# Substitutions at a nanobody's interface with a glycosyl transferase domain

The starting design is a nanobody that rests against loops and a strand of its target, a glycosyl transferase family 28 C-terminal domain-containing protein from Rhodobacterales.

Target sequence: MIFLTVGTQLPFDRLVQSVDAWAEANPSVPVFAQVGAVGRQGYTPRHMDFAASLPAQDYDQRCKTARLVIAHAGTGSFIKALSMGTPLLAMPRRAEFGEHRNDHQVATANHFAGRDGISIVSDPTELAPAITRLLATDAVAPILSPYASDALLASIRTVIFDEQ

Starting design: QVQLVESGGGLVQPGGSLRLSCAASGSISSFNRVGWYRQAPGEQRESVASMFASGNISYADSVKGRFTISRDNAKNTVALQMNSLKPEDTAVYYCHAVEGDDYRASEYWGQGTQVTVSS

Structure prediction before any mutation:
């Protein structure tokens, strides 16, 4: 199963619509989507099950058991995926599309780019090929050391303190 | 193996109504997704209505407000109530289900039932 998550505060229709289109073409791979808002202003998925928000235990279980997590580029998405060894495909929210006040998620994505198990796309047209490729490669989730590398710890500290 | 059998298709005038039914051999309460697709001549097959394991329902914009999907767990059937039918609703309608665990799922299709909306 794929778990899509966009955080709880804002919709992320560019991401949700693109993953929903992929789910239509790939019905044998179940997708569950945590979407920020649905109804009058948010896109409602048509090919994957969804919820506006999840209890923390359900969120954690879905992150842990997913074959792939697709997420907005929030710090929590990266930390959760790395701590659970689940492959992550992330797309940053952009201010130019009204998705966030600023481009802080682009900077967050840059701190995590290049790590094993982390894939980043900036454009929704890249999502479907990336999902298909990641599933075909036997999604190698690295065994995250309980003692993360110094470079990873430094990246996490930078992102956490910048987001305060 | 899940078997799906549609019924209730036919000829109807514009503005009329039809009710499609899909009988399943597997328990519909265990499906990841169950719903209806349609295909008009020369067109690609399109999703019309979906019901998910959570109970969430989604409709194509072209049918929202006119079509209603429902299920009857006791009869193990999924229905599509089609109201205010238009000529552009003319198509073969297919029952579709996705069933399996979180790791692997299979899709199943019915044989289809013809719906024709014509004066």
């Amino acid at each position: 199963m794929i778990f899509l998550t966009v955080g709880t505060q804002l919709p992320f229709d560019r991401l949700v619509q693109s993953v929903d289109a992929w789910a239509e073409a790939n019905p044998s791979v179940p997708v569950f989507a945590q979407v920020g808002a649905v109804g009058r202003q948010g896109y409602t998925p048509r090919h994957m099950d969804f919820a506006a928000s999840l209890p923390a235990q359900d969120y954690d279980q879905r992150c842990k058991t997913a074959r792939l997590v697709i997420a907005h580029a929030g710090t929590g998405s990266f930390i959760k995926a790395l701590s659970m060894g689940t492959p992550l495909l992330a797309m940053p929210r952009r201010a130019e599309f009204g998705e966030h006040r600023n481009d802080h998620q682009v900077a967050t994505a840059n701190h995590f780019a290049g790590r094993d198990g982390i894939s980043i796309v900036s454009d929704p047209t890249e999502l479907a090929p990336a999902i298909t490729r990641l599933l075909a490669t036997d999604a190698v989730a690295p065994i995250l050391s309980p003692y993360a590398s110094d470079a990873l710890l430094a990246s996490i500290r930078t992102v956490i303190f910048d987001e305060q | 193996q899940v078997q799906l059998v549609e019924s209730g298709g036919g000829l109807v005038q514009p503005g009329g109504s039809l009710r499609l039914s899909c009988a399943a051999s597997g328990s519909i309460s265990s499906f990841n997704r169950v719903g209806w697709y349609r295909q008009a001549p020369g067109e690609q097959r399109e999703s019309v209505a979906s019901m998910f394991a959570s109970g969430n329902i989604s409709y194509a914009d072209s049918v929202k407000g006119r079509f209603t999907i429902s299920r009857d767990n006791a009869k193990n059937t999924v229905a599509l109530q089609m109201n205010s039918l238009k000529p552009e609703d003319t198509a073969v309608y297919y029952c579709h289900a996705v069933e399996g665990d979180d790791y692997r799922a299979s899709e199943y299709w019915g044989q289809g039932t013809q719906v024709t909306v014509s004066s």

All structures and outcomes here are computed predictions, not measurements. Numbering runs sequentially along each chain, and residues belong to the binder unless marked as the target's.

CDR2 lies along target P45 to F50, with F52 spanning most of that stretch and S54 and N56 hydrogen-bonding to target D49. CDR1 reaches target H47, while CDR3 meets target M1, P27 and S28. Each trial modifies the template, the best design so far.

## Trial 1: N56→Y

N56 in CDR2 hydrogen-bonds to target D49 and the backbone of target F50. Is N56→Y a predicted gain, a loss or neutral for binding?

It is neutral, and the template stays. In a shifted pose, tyrosine still lies against target F50 and bonds to the backbone of target P45, which may offset the lost bonds.

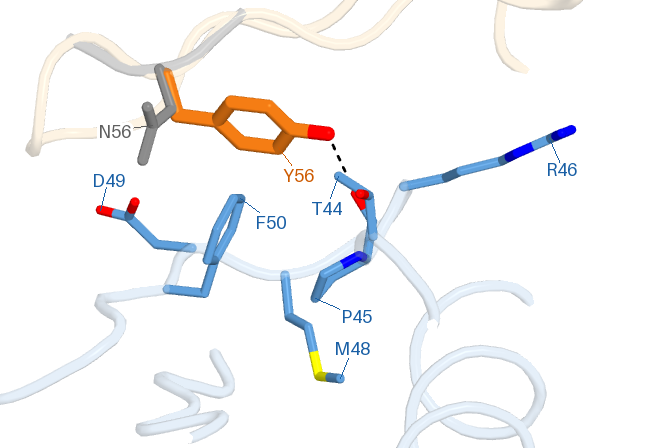
N56→Y, with the old binder laid onto the new pose, the old side chain gray, the new one orange, and target residues including P45, D49 and F50 blue. Each close-up shows one of several predicted models, with close polar atoms joined by dashes; the text follows the consensus of the predictions, so the two can differ.

## Trial 2: F52→V, A53→R and A105→Y

In CDR2, F52 covers target R46 to F50 and A53 grazes target D49. A105 in CDR3 shares a backbone hydrogen bond with target S28. If we make these substitutions, do we lose predicted affinity?

Yes, it falls sharply, and no reliable pose emerges. Removing the broad aromatic contact is a plausible cause, but no substitution is tested alone.

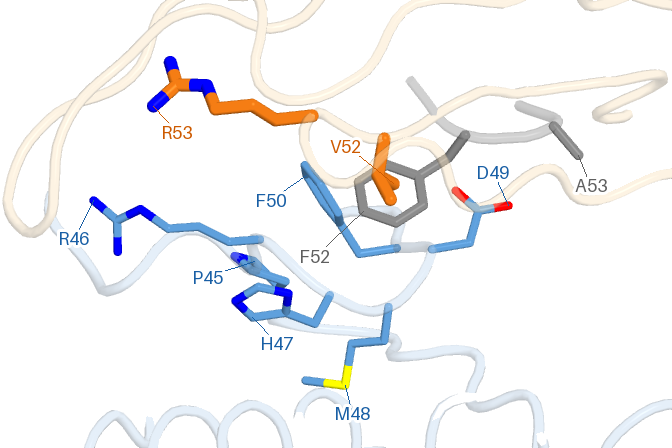
F52→V and A53→R beside target P45 to F50.

## Trial 3: V98→F

V98 in CDR3 rests against target P27. How does V98→F look for binding?

Very poor: predicted binding deteriorates greatly. The binder can no longer be placed with confidence, perhaps because the ring is too large for the space valine fills.

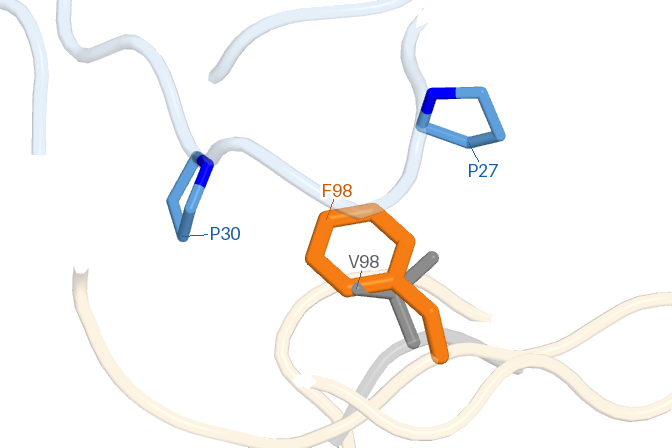
V98→F near target P27 and P30.

## Trial 4: S54→L

S54 in CDR2 hydrogen-bonds to target D49 through both backbone and side chain. Does S54→L enhance binding?

No, it greatly reduces modelled binding. Leucine keeps the backbone bond and touches target F32, but the pose shifts. Replacing a hydroxyl with a purely hydrophobic group beside the target's carboxylate is probably costly.

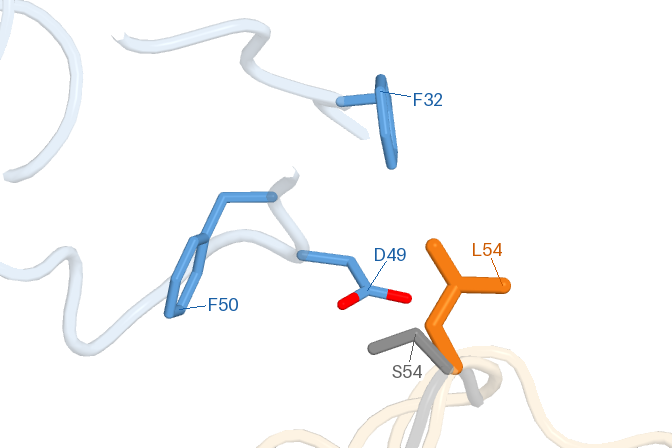
S54→L beside target F32, D49 and F50.

## Trial 5: R33→G, S58→I and D102→L

R33 (CDR1), S58 (CDR2) and D102 (CDR3) hydrogen-bond to the target backbone at H47, P45 and M1, respectively. Does this variant count as a gain, a loss or neutral?

It is a large predicted loss, with no dependable pose. Disturbing all three loops may remove too much support, though the individual effects cannot be separated.

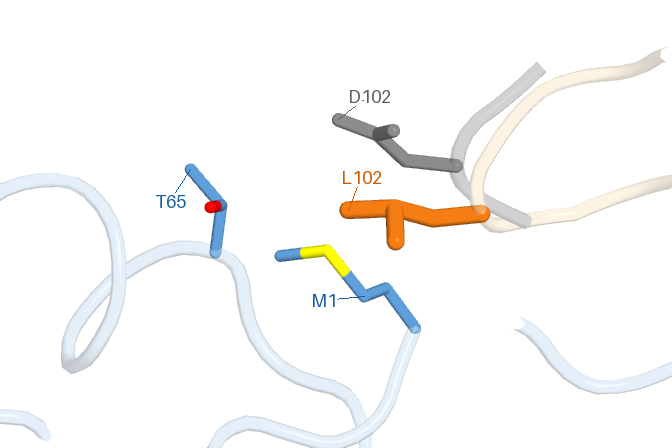
D102→L near target M1 and T65, with the variant laid onto the earlier design's pose.

## Trial 6: S50→W, A53→E and Y59→L

Within CDR2, S50 bonds to the backbone of target R46, Y59 brushes that same residue, and A53 grazes target D49. Do these substitutions cost affinity?

Yes, computed affinity falls. The pose shifts, and although L59 gains a backbone bond to target R46, W50 only skims target H47. Losing serine's bond, or placing acidic E53 near target D49, could contribute.

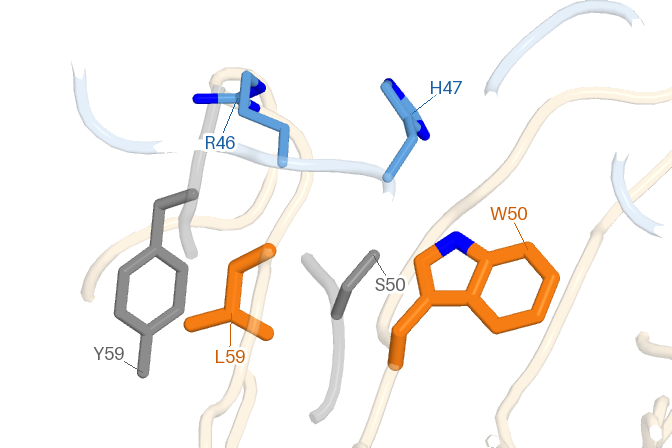
S50→W and Y59→L beside target R46 and H47.

## Trial 7: R104→T

R104 in CDR3 makes only glancing contact with target S28. What is the outlook for binding with R104→T?

Poor; predicted binding weakens. Threonine finds no lasting partner, and R33, S47 and S50 lose hydrogen bonds to the target. The local contacts do not explain this, so the effect may be indirect.

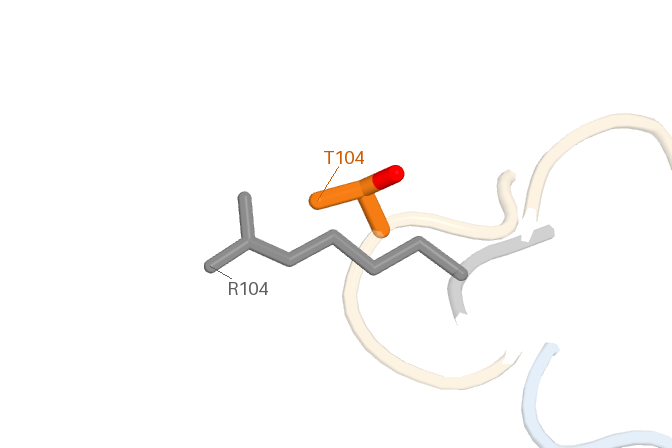
R104→T, with no target residue close enough to be drawn.

## Trial 8: E107→D

E107 in CDR3 lies against target P27. Does E107→D strengthen binding?

Yes, it enhances predicted binding, and this variant becomes the template. Aspartate keeps the charge and the contact with target P27 on a shorter side chain, while R33 loses its bond to target H47. The contacts offer no clear reason for the gain.

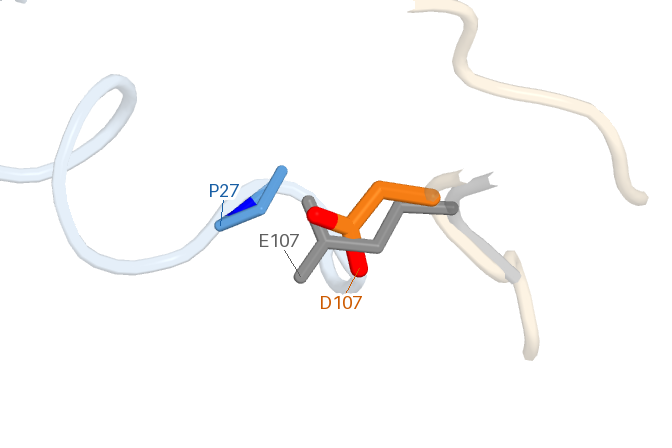
E107→D beside target P27.

## Trial 9: S50→G, S54→H and N56→A

These CDR2 residues all form hydrogen bonds: S50 to target R46, S54 to target D49, and N56 to target D49 and F50. Is replacing them a gain, a loss or neutral?

It is a heavy computed loss, and the pose is uncertain. Removing several polar anchors together probably undermines CDR2, but no single substitution can be blamed.

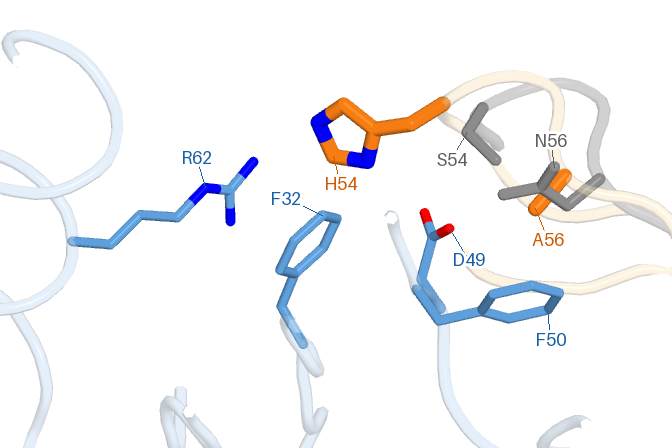
S54→H and N56→A near target F32, D49, F50 and R62.

## Trial 10: N32→Y, S54→G and D102→I

N32 in CDR1 scarcely reaches target P30, S54 bonds to target D49, and D102 pairs backbones with target M1. If we make all three substitutions, do we lose affinity?

No, we gain predicted affinity, and all three enter the template. In a shifted pose, Y32 nestles against target M1, P30, V31 and D49, hydrogen-bonding to the backbones of the last two. G54 keeps its backbone bond, I102 only brushes target M1, and framework D61 forms a salt bridge with target R46. Tyrosine's ring and hydroxyl seem suited to this partly nonpolar, partly polar patch, although its effect is not isolated.

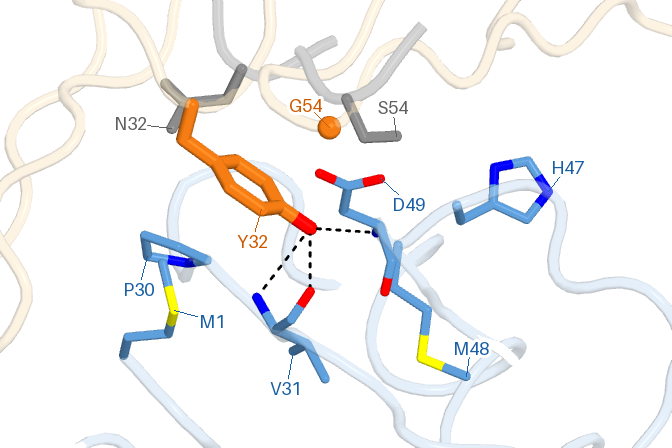
N32→Y and S54→G among target residues including M1, P30, V31 and D49.

## Trial 11: Y59→W

Y59 in CDR2 now bonds through its backbone to target R46. How does Y59→W look for binding?

Unremarkable, with modelled binding about the same, so Y59 stays. Tryptophan makes no consistent target contact, suggesting that this position contributes little.

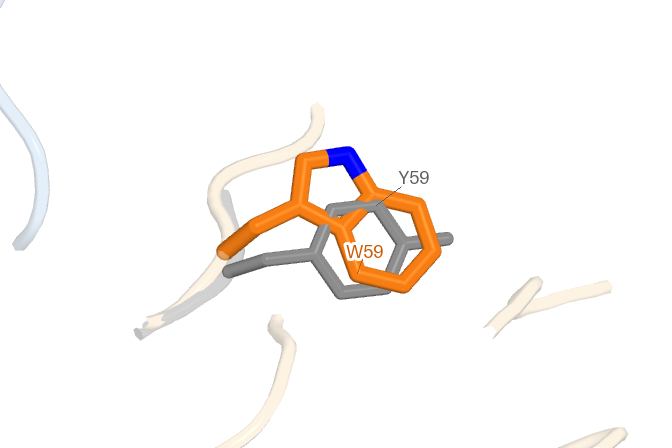
Y59→W, with no target residue near enough to show.

## Trial 12: Y32→N, I102→D and D107→E

Y32 fills the patch around target P30 and V31, I102 grazes target M1, and D107 now rests on target S28. Does restoring their starting residues enhance binding?

No, it sharply reduces predicted binding, and the template stands. The pose shifts, with D102 and E107 recovering their original contacts while N32 has no stable partner. Only S54→G still distinguishes this variant from the start, so glycine alone seems insufficient. Losing Y32 is a likely factor, but reversing E107→D may matter too.

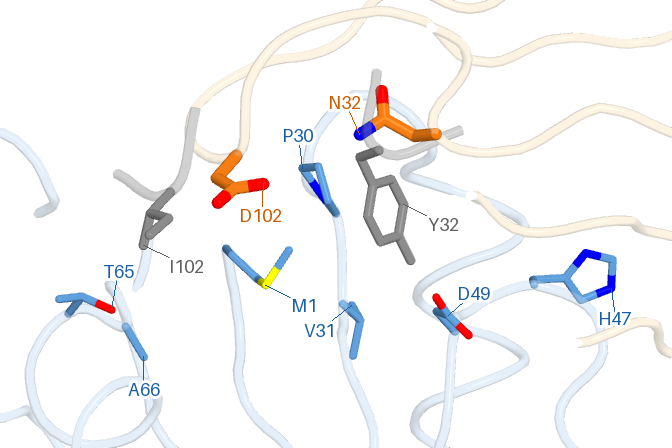
Y32→N and I102→D near target residues including M1, P30, V31 and D49.

## Trial 13: I102→P

I102 in CDR3 has only slight contact with target M1. Is I102→P a gain, a loss or neutral?

It is predicted to be neutral, and I102 stays. Proline restores a backbone bond to target M1, while R104 loses a salt bridge with target D138 and A105 leaves target P30. These changes may cancel.

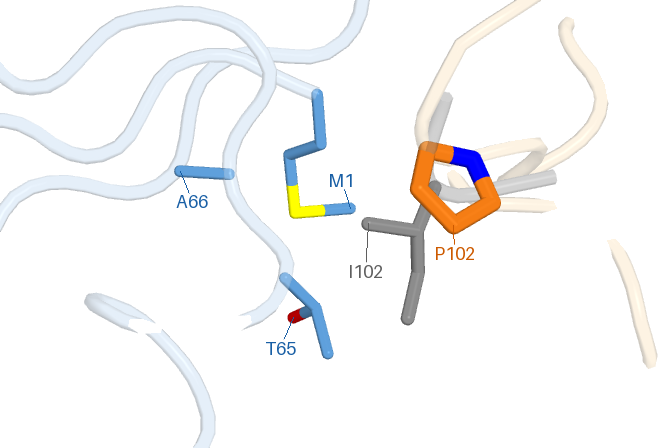
I102→P near target M1, T65 and A66.

## Trial 14: D101→G

D101 in CDR3 also just skims target M1. If we make D101→G, do we lose affinity?

No, expected affinity is kept, and the template is unchanged. Glycine makes the same faint contact, so the acidic side chain appears dispensable.

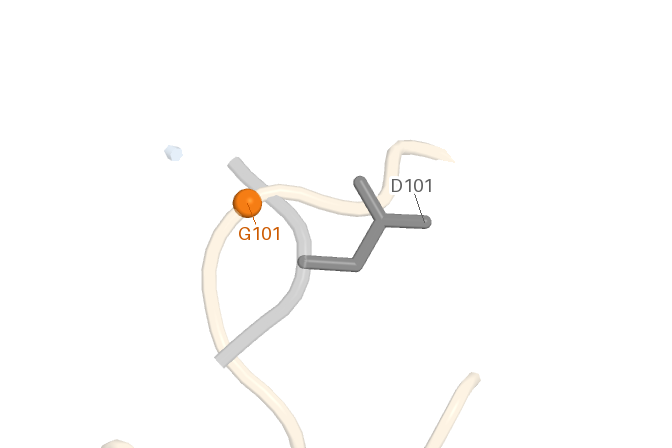
D101→G, with no target residue within drawing range.

## Trial 15: G54→H

G54 in CDR2 holds target D49 through a backbone hydrogen bond. How does G54→H look for binding?

Promising: predicted binding improves, and H54 joins the template. Histidine keeps that bond and settles against target F32 and A51, while A53 gains a backbone bond to target D49. Its polar ring may supply packing while suiting the nearby carboxylate better than leucine does. Context may matter too, since trial 4 uses a different template and the losing H54 variant in trial 9 lacks S50, N56 and Y32.

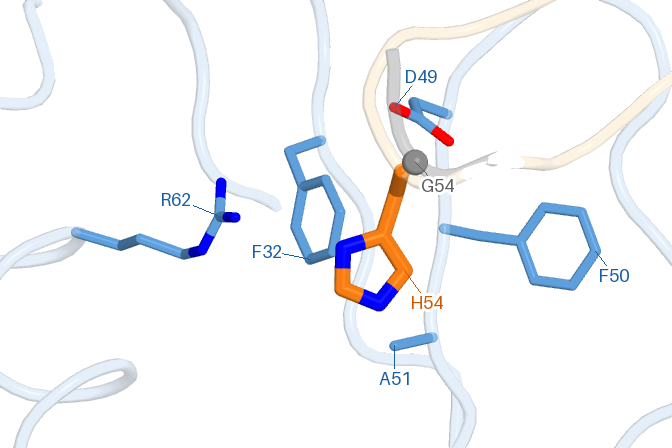
G54→H beside target residues including F32, D49 and A51.

## The design with N32→Y, S54→H, D102→I and E107→D

The best design overall is predicted to bind far better than the start, and its interface is modelled with confidence.

Final sequence: QVQLVESGGGLVQPGGSLRLSCAASGSISSFYRVGWYRQAPGEQRESVASMFAHGNISYADSVKGRFTISRDNAKNTVALQMNSLKPEDTAVYYCHAVEGDIYRASDYWGQGTQVTVSS

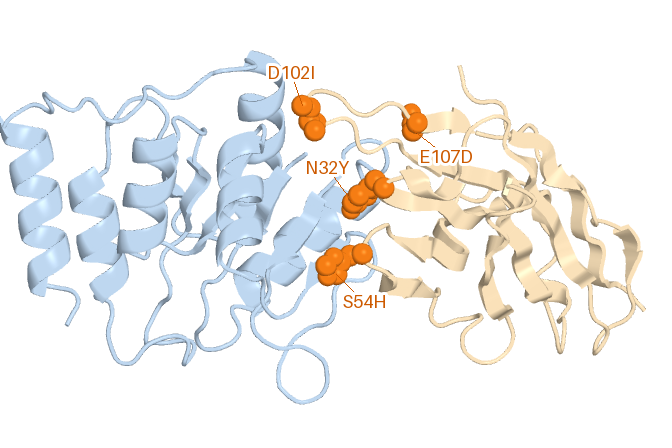
The whole final complex, with the target pale blue, the binder pale orange and side chains that differ from the start as orange spheres.

## What this target wants from a binder

The predictions favor rings and hydrogen bonds arranged around target D49. Y32 combines packing with bonds to the target backbone, F52 covers target H47 to D49, and H54 extends the interface to target F32 and A51. Polar N56 bonds to target D49 and F50, while S58 and acidic D61 hold target R46.

Along the target's P27 to P30 loop, they favor compact side chains, with valine at binder position 98 and aspartate at 107. Arginine fares better than threonine at 104, whereas binder positions 56, 59, 101 and 102 tolerate the single substitutions tried.

The predictions argue against a bulky ring at binder position 98, leucine at 54, and combined substitutions that strip away F52 or several hydrogen-bonding side chains.